# Editing a minibinder against a MalT-like TPR domain

A helical surface that mixes hydrocarbon with charge poses an awkward problem: a binder has to cover the greasy side chains without stranding the charged ones away from water or a partner. The target here, a MalT-like TPR region domain-containing protein from Bacillus, presented such a surface to a 71-residue minibinder.

Target sequence, possibly one domain of the protein: MDAVKEHDEKYALARWHLAHRDVQEATKHLRELTGADFEHANQAAFDLSLQYKRLNEWDEAVRIWETLFESSDVHLALKAGIELAKCKEHRQKDAKSALSITESLLSFSSLSERDTKRA

Starting binder: VIEELEKIIEIIKAALKGIDDEIVEDFEEVLKILSRIAKRSGDEEILREVVRLLDKAARKLANYMERKNNS

Predicted starting complex, target first:
């Protein structure tokens, strides 16, 4: 039995539920994927963080965003950093932290990679 | 400072309307964050940092547009 293929199938099912606006079922599947090692693990974590945000589970969402922000996945680090900065500004009223994160976002190579030709 | 911020934001928004690229969403989120910080802060030091970061964002956008037009 290949646990990686089972995780991929569960993630695809979660994505199908999100596409059909079955948020509760999608969140259930995404939660079960927490900590799993598979190709889409980082994207699944980010998807879950958005559901935690929707559910006002801010501590859990922030934990995921901090992990992704420090990861080597530059695209998801950018997305997570945006969410962190919004949270710092809005919920924690910490303008200095939000500004520091924003400056890091503007320096991310993913913005530079998107600025380069069609890759 | 607030008036300067609003002018820079409008310039960036106008430039973004000419771009059909997912990078627009990232720049729009950055603008929202900076605008909310500026609206809530009475601290001149923080407002000056918002202006500096808006200028930095405008420079990255200008570089993107220059490369796009040259391709």
């Amino acid at each position: 039995m290949d646990a990686v293929k089972e995780h991929d199938e569960k993630y695809a099912l979660a994505r199908w539920h999100l596409a059909h606006r079955d948020v509760q079922e999608a969140t259930k599947h995404l939660r079960e994927l927490t900590g799993a090692d598979f190709e889409h693990a980082n994207q699944a974590a980010f998807d879950l963080s958005l559901q935690y945000k929707r559910l006002n589970e801010w501590d859990e969402a922030v934990r995921i965003w901090e992990t992704l922000f420090e990861s080597s996945d530059v695209h998801l680090a950018l997305k997570a950093g945006i969410e962190l900065a919004k949270c710092k500004e809005h919920r924690q009223k910490d303008a200095k932290s939000a500004l520091s994160i924003t400056e890091s976002l503007l320096s991310f190579s993913s913005l530079s990679e998107r600025d380069t030709k069609r890759a | 400072v607030i008036e300067e911020l609003e002018k820079i934001i409008e310039i960036i928004k106008a430039a973004l309307k000419g771009i059909d690229d997912e990078i627009v969403e990232d720049f729009e989120e950055v603008l929202k964050i900076l605008s909310r910080i500026a609206k809530r802060s009475g601290d001149e030091e923080i407002l000056r940092e918002v202006v500096r970061l808006l200028d930095k964002a405008a420079r990255k956008l200008a570089n993107y547009m220059e490369r796009k037009n040259n391709s």

All the structures and binding outcomes described here were computed rather than measured.

The binder's second and third helices lay against the target's I82, L99, L106 and L111, with the charged K79, K86, E89 and E103 alongside. Each candidate was made from the working design, the best so far, and compared with it.

## E66A

The binder's E66, in helix 3, made no steady contact with the target. Replacing it with alanine left the modelled interface essentially unchanged, and the edit was not kept. A66 made no steady contact either, so the lost carboxylate probably had little part in binding.

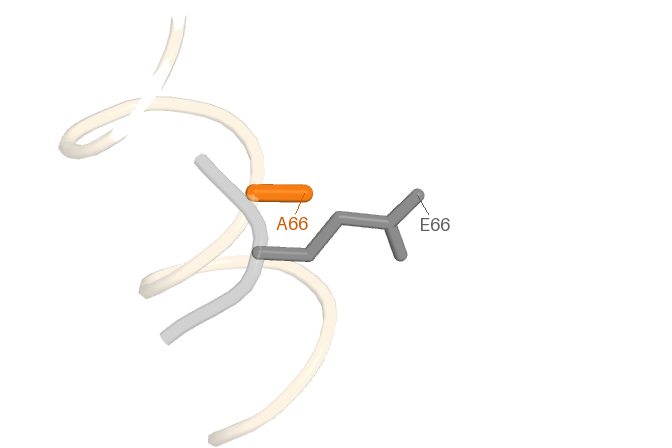
Close-up of E66A, with no target residue near enough to draw; close-ups show old side chains in gray, new ones in orange and target residues in blue. Here and below, any dashes link polar atoms that lie close in one sampled model; the text follows the consensus of the predictions, so the two can differ.

## D26K, L34F and R40L

This candidate changed three helix 2 residues. The binder's D26 formed a salt bridge with the target's K79, and L34 rested against the target's T102. Binder R40 paired with the charge of the target's E89 and hydrogen-bonded to its backbone.

The modelled interface deteriorated sharply, and the candidate was dropped. Its position on the target was too uncertain to read contacts from. Placing lysine near K79, crowding T102 and removing a partner for E89 were all plausible costs, but none could be singled out.

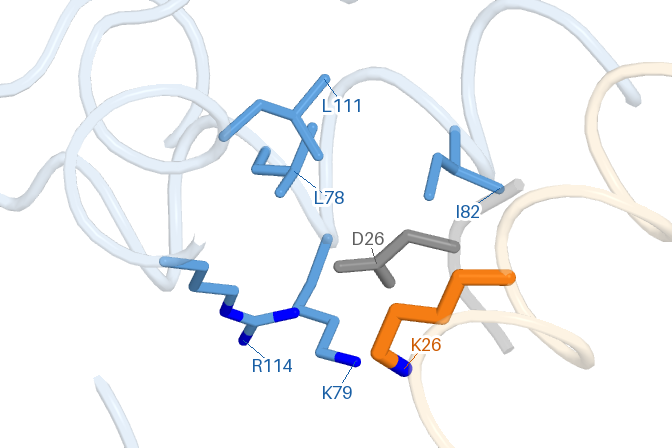
D26K, laid onto the earlier design's pose, with target L78, K79, I82, L111 and R114.

## I37R

In helix 2, the binder's I37 packed against the target's E89 and L99. Arginine here caused a severe deterioration of the modelled interface and was discarded. No reliable binding pose emerged. Although arginine can pair with glutamate, this spot probably needed compact hydrocarbon against L99 more than another charge.

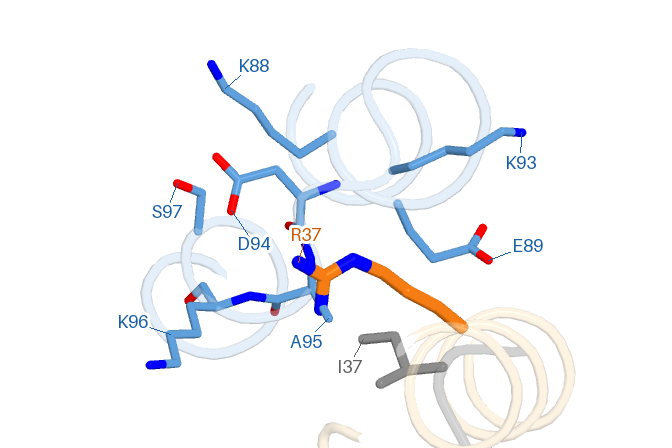
I37R, laid onto the earlier design's pose, with target residues including E89, K93 and A95.

## Y64R

The binder's Y64, late in helix 3, had no consistent target partner. With arginine in its place, the modelled interface held level, so tyrosine stayed. R64 only grazed the target's E113. Opposite charges that meet loosely in water often gain little, which may explain the result.

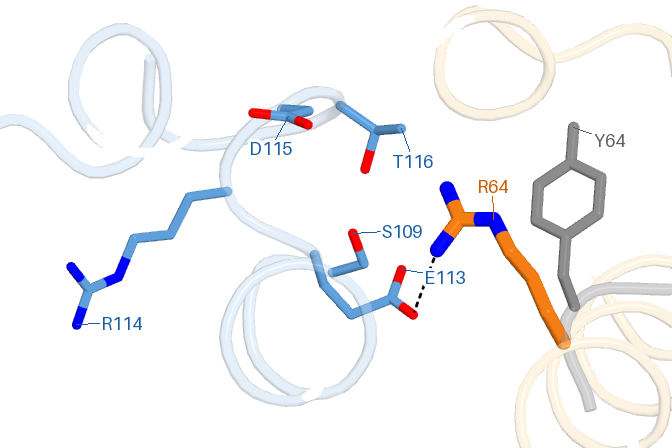
Y64R with target S109, E113, R114, D115 and T116.

## K56I

The binder's K56, in helix 3, made a salt bridge with the target's E103 and leaned on L106. Isoleucine made no appreciable difference to the modelled interface and was not adopted. I56 still packed on L106, while the salt bridge disappeared, as did the contact between binder A57 and L106. The bridge seemed dispensable, perhaps because binder R52 also served E103.

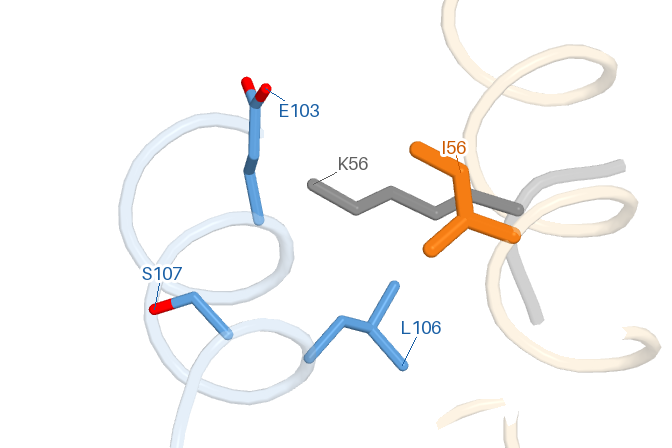
K56I with target E103, L106 and S107.

## V50W

The binder's V50, also in helix 3, just brushed the target's L99. When it became tryptophan, the modelled interface deteriorated greatly, and valine was retained. The candidate could not be placed on the target with confidence. A light contact need not mean spare room: the large indole ring may have obstructed the target or disturbed the binder's own helix packing.

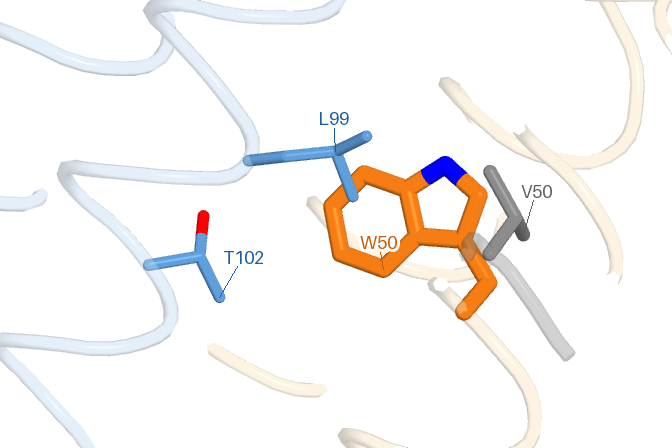
V50W with target L99 and T102.

## R40K

The binder's R40 held the target's E89 through packing, a salt bridge and a backbone hydrogen bond, while lying near the like charge of K93. The modelled interface was about as good with lysine, and the working design kept arginine. K40 preserved the salt bridge and remained near K93, but lost the other two contacts. Positive charge therefore appeared sufficient here.

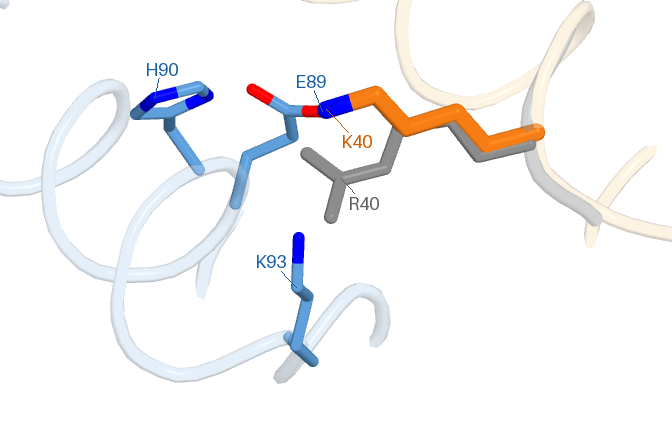
R40K with target E89, H90 and K93.

## L53F

From helix 3, the binder's L53 nestled among the target's L99, T102, E103 and L106. The modelled interface deteriorated badly with phenylalanine, which was rejected. No dependable pose remained to inspect. Both side chains are hydrophobic, so shape was the likely problem, with a flat, rigid ring fitting poorly where branched leucine had sat.

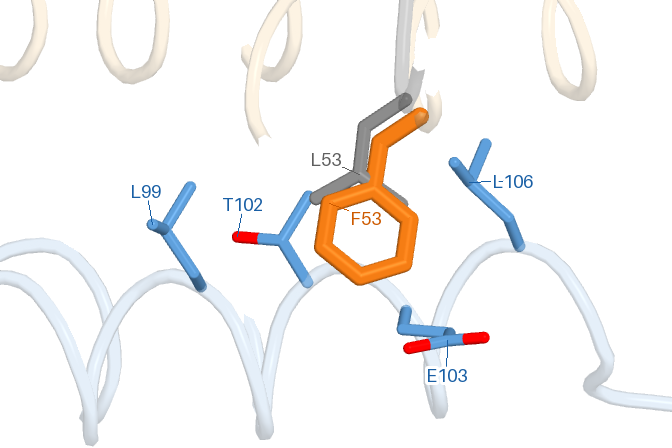
L53F, laid onto the earlier design's pose, with target L99, T102, E103 and L106.

## R67A

Near the end of helix 3, the binder's R67 made only glancing contact with the target's S112. Shortening it to alanine neither improved nor weakened the modelled interface noticeably, and the starting sequence remained the working design. A67 had no steady contact, suggesting that the arginine had contributed little at this stage.

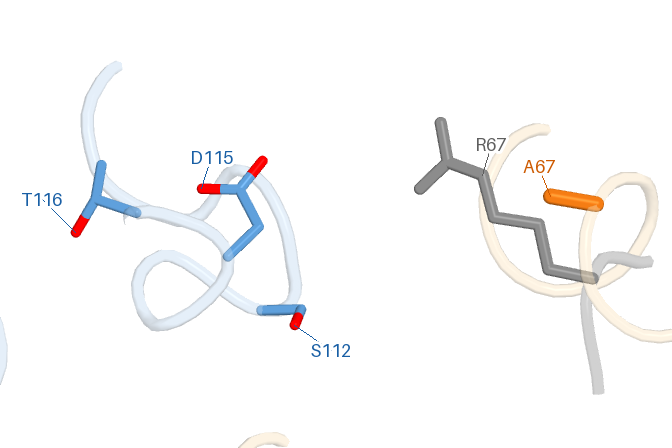
R67A with target S112, D115 and T116.

## D26N

This edit turned the binder's D26, the helix 2 partner of the target's K79, into an amide of similar size. The modelled interface improved, and the candidate became the working design.

N26 gave up the salt bridge and packed against the target's L78, I82 and L111. Binder E22 gained a hydrogen bond to the target's H75, while binder I23 loosened its hold on L111. A neutral amide costs less to remove from water than a carboxylate, which probably let it settle against these nonpolar residues. The earlier lysine had also carried a charge, though its companion edits clouded that comparison.

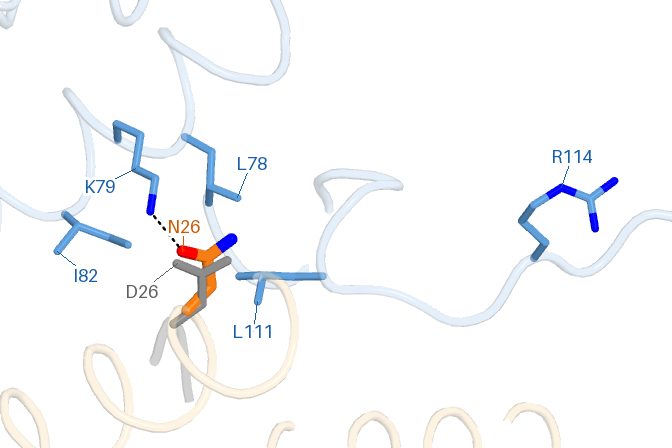
D26N with target L78, K79, I82, L111 and R114.

## I23L

The binder's I23, in helix 2, now only skimmed the target's S110 and L111. Exchanging it for its isomer leucine made the modelled interface deteriorate, so the edit was set aside. L23 had no steady target contact, and binder N26 lost its packing on L111. Moving the branch one carbon away from the backbone may have spoiled the local fit.

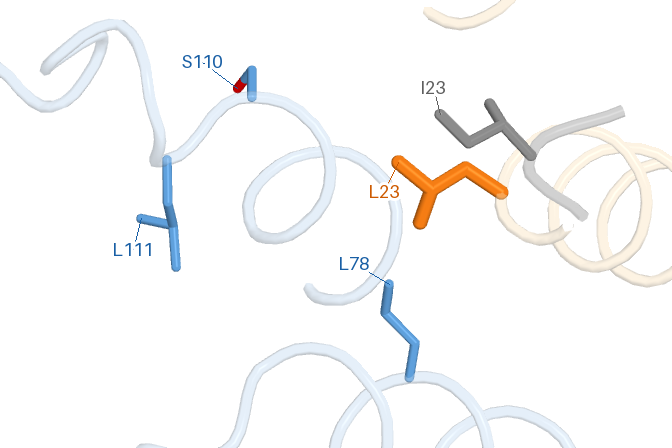
I23L with target L78, S110 and L111.

## I23V, V24G and V30I

Three helix 2 positions changed together. The binder's I23 lightly touched the target's S110 and L111, V24 had no steady contact, and V30 barely reached the target's T102, L106 and L111. Together the edits improved the modelled interface, and all three were carried forward.

V23 packed on the target's S112 and E113, and I30 on L105, L106 and L111, while G24 remained without a partner. Binder Y64 gained packing on S112, although binder N26 lost L111 and binder I46 lost a contact with L99. The extra carbon at position 30 may have filled a gap, and valine preserved the branching near the backbone that L23 had lacked. Neither idea was tested alone, so the credit belonged to the set.

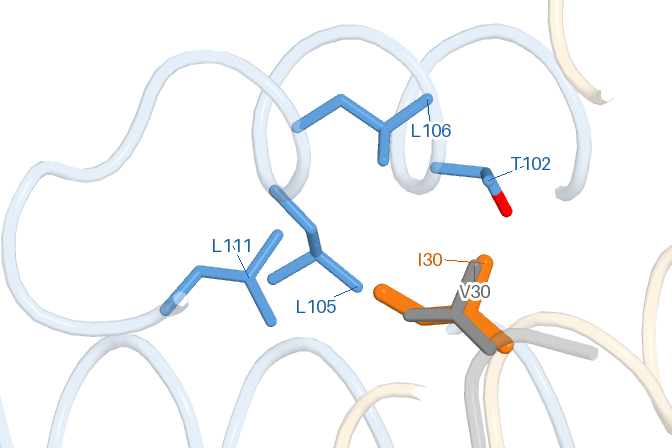
V30I with target T102, L105, L106 and L111.

## K56I on the edited binder

In this working design, the binder's K56 packed on the target's L106 without a salt bridge to E103. Isoleucine again left the modelled interface much as it was, and lysine stayed. I56 made the same contact, suggesting that the hydrocarbon stem of lysine already covered L106 adequately.

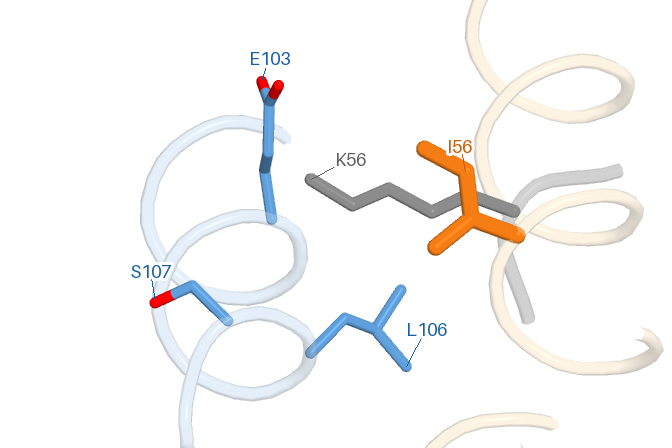
K56I on the edited binder, with target E103, L106 and S107.

## V51L

The binder's V51, in helix 3, had no steady contact with the target. Leucine at this position improved the modelled interface and entered the working design.

L51 made no steady contact either. Elsewhere, binder E22 gained a hydrogen bond to the backbone of the target's D115, binder R40 packed on K93, and binder I30 lost L105. The contacts offered no direct explanation. Leucine favors helices more than valine does and may have steadied the binder.

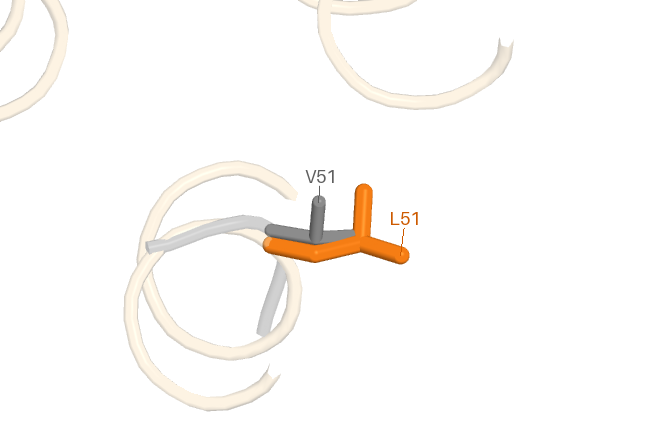
V51L, with no target residue near enough to draw.

## E49I, L53M and K60E

These edits ran along helix 3. The binder's E49 packed on the target's L99, close to the like charge of E103, and L53 touched L99, T102, E103 and L106. Binder K60 lay against L106 and hydrogen-bonded to its backbone. The modelled interface deteriorated markedly, and none of the edits was kept.

I49 retained L99 and removed the charge conflict, but M53 lost T102 and L106. E60, unable to donate the hydrogen bond, scarcely reached L106. Farther away, binder E22 lost its bond to D115 and binder V23 its packing on S112. A weaker grip around L106 was a plausible cause, though the three edits were not separated.

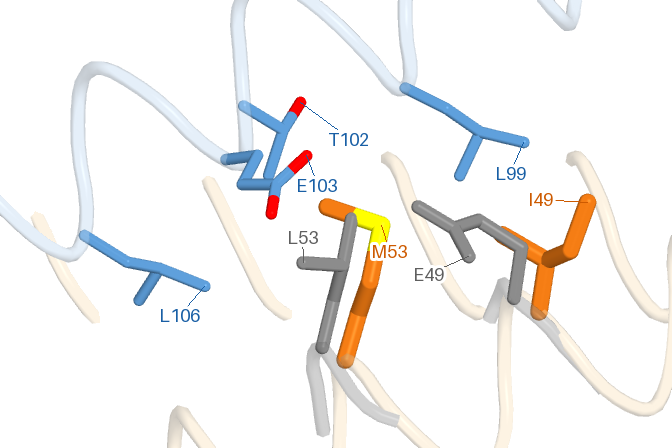
L53M and E49I with target L99, T102, E103 and L106.

## E25D

The binder's E25, in helix 2, lacked any steady target contact. The modelled interface was effectively the same with aspartate, so glutamate remained. D25 also found no partner, and shortening a side chain away from the interface while keeping its charge probably changed little.

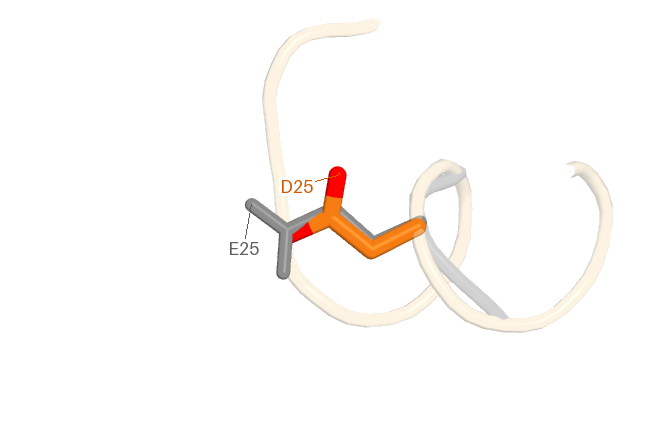
E25D, with no target residue near enough to draw.

## What the target wants from a binder

The best design carried I23V, V24G, D26N, V30I and V51L. Its modelled interface was greatly improved over the start and was predicted with confidence.

Final binder: VIEELEKIIEIIKAALKGIDDEVGENFEEILKILSRIAKRSGDEEILREVLRLLDKAARKLANYMERKNNS

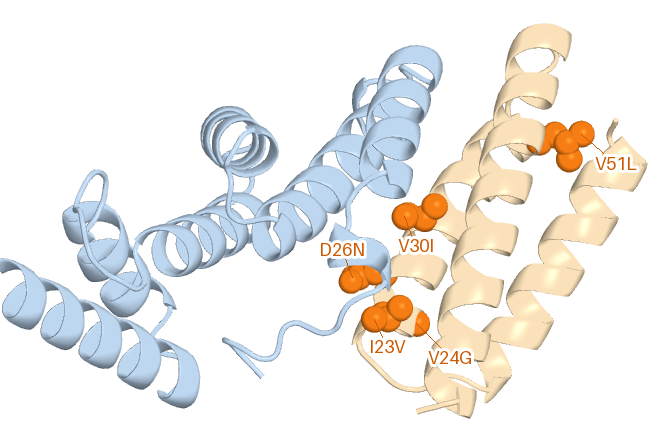
The final complex, with the target in pale blue, the binder in pale orange and side chains that differ from the start as orange spheres.

The predictions favored a closely fitted, mostly aliphatic center. Binder L53 sat among the target's L99, T102, E103 and L106, binder I37 covered L99, and binder I30 met L106 and L111. Binder F27, I33 and L34 completed this surface but were never varied alone. Neutral asparagine was preferred to aspartate at binder position 26, against the target's L78 and I82. Valine at 23, adopted within a set, reached the target's S112 to R114, and leucine at 51 helped without steady contact.

Around that center, the favored design paired binder E29 with the target's K86, R36 and R40 with E89, and R52 with E103, while binder K60 and E22 bonded to the target backbone. Position 40 accepted either arginine or lysine, and 56 either lysine or isoleucine. The predictions argued against a large aromatic ring at 50 or 53, arginine at 37, leucine at 23 and, more tentatively, edits that loosened the binder's hold on L106.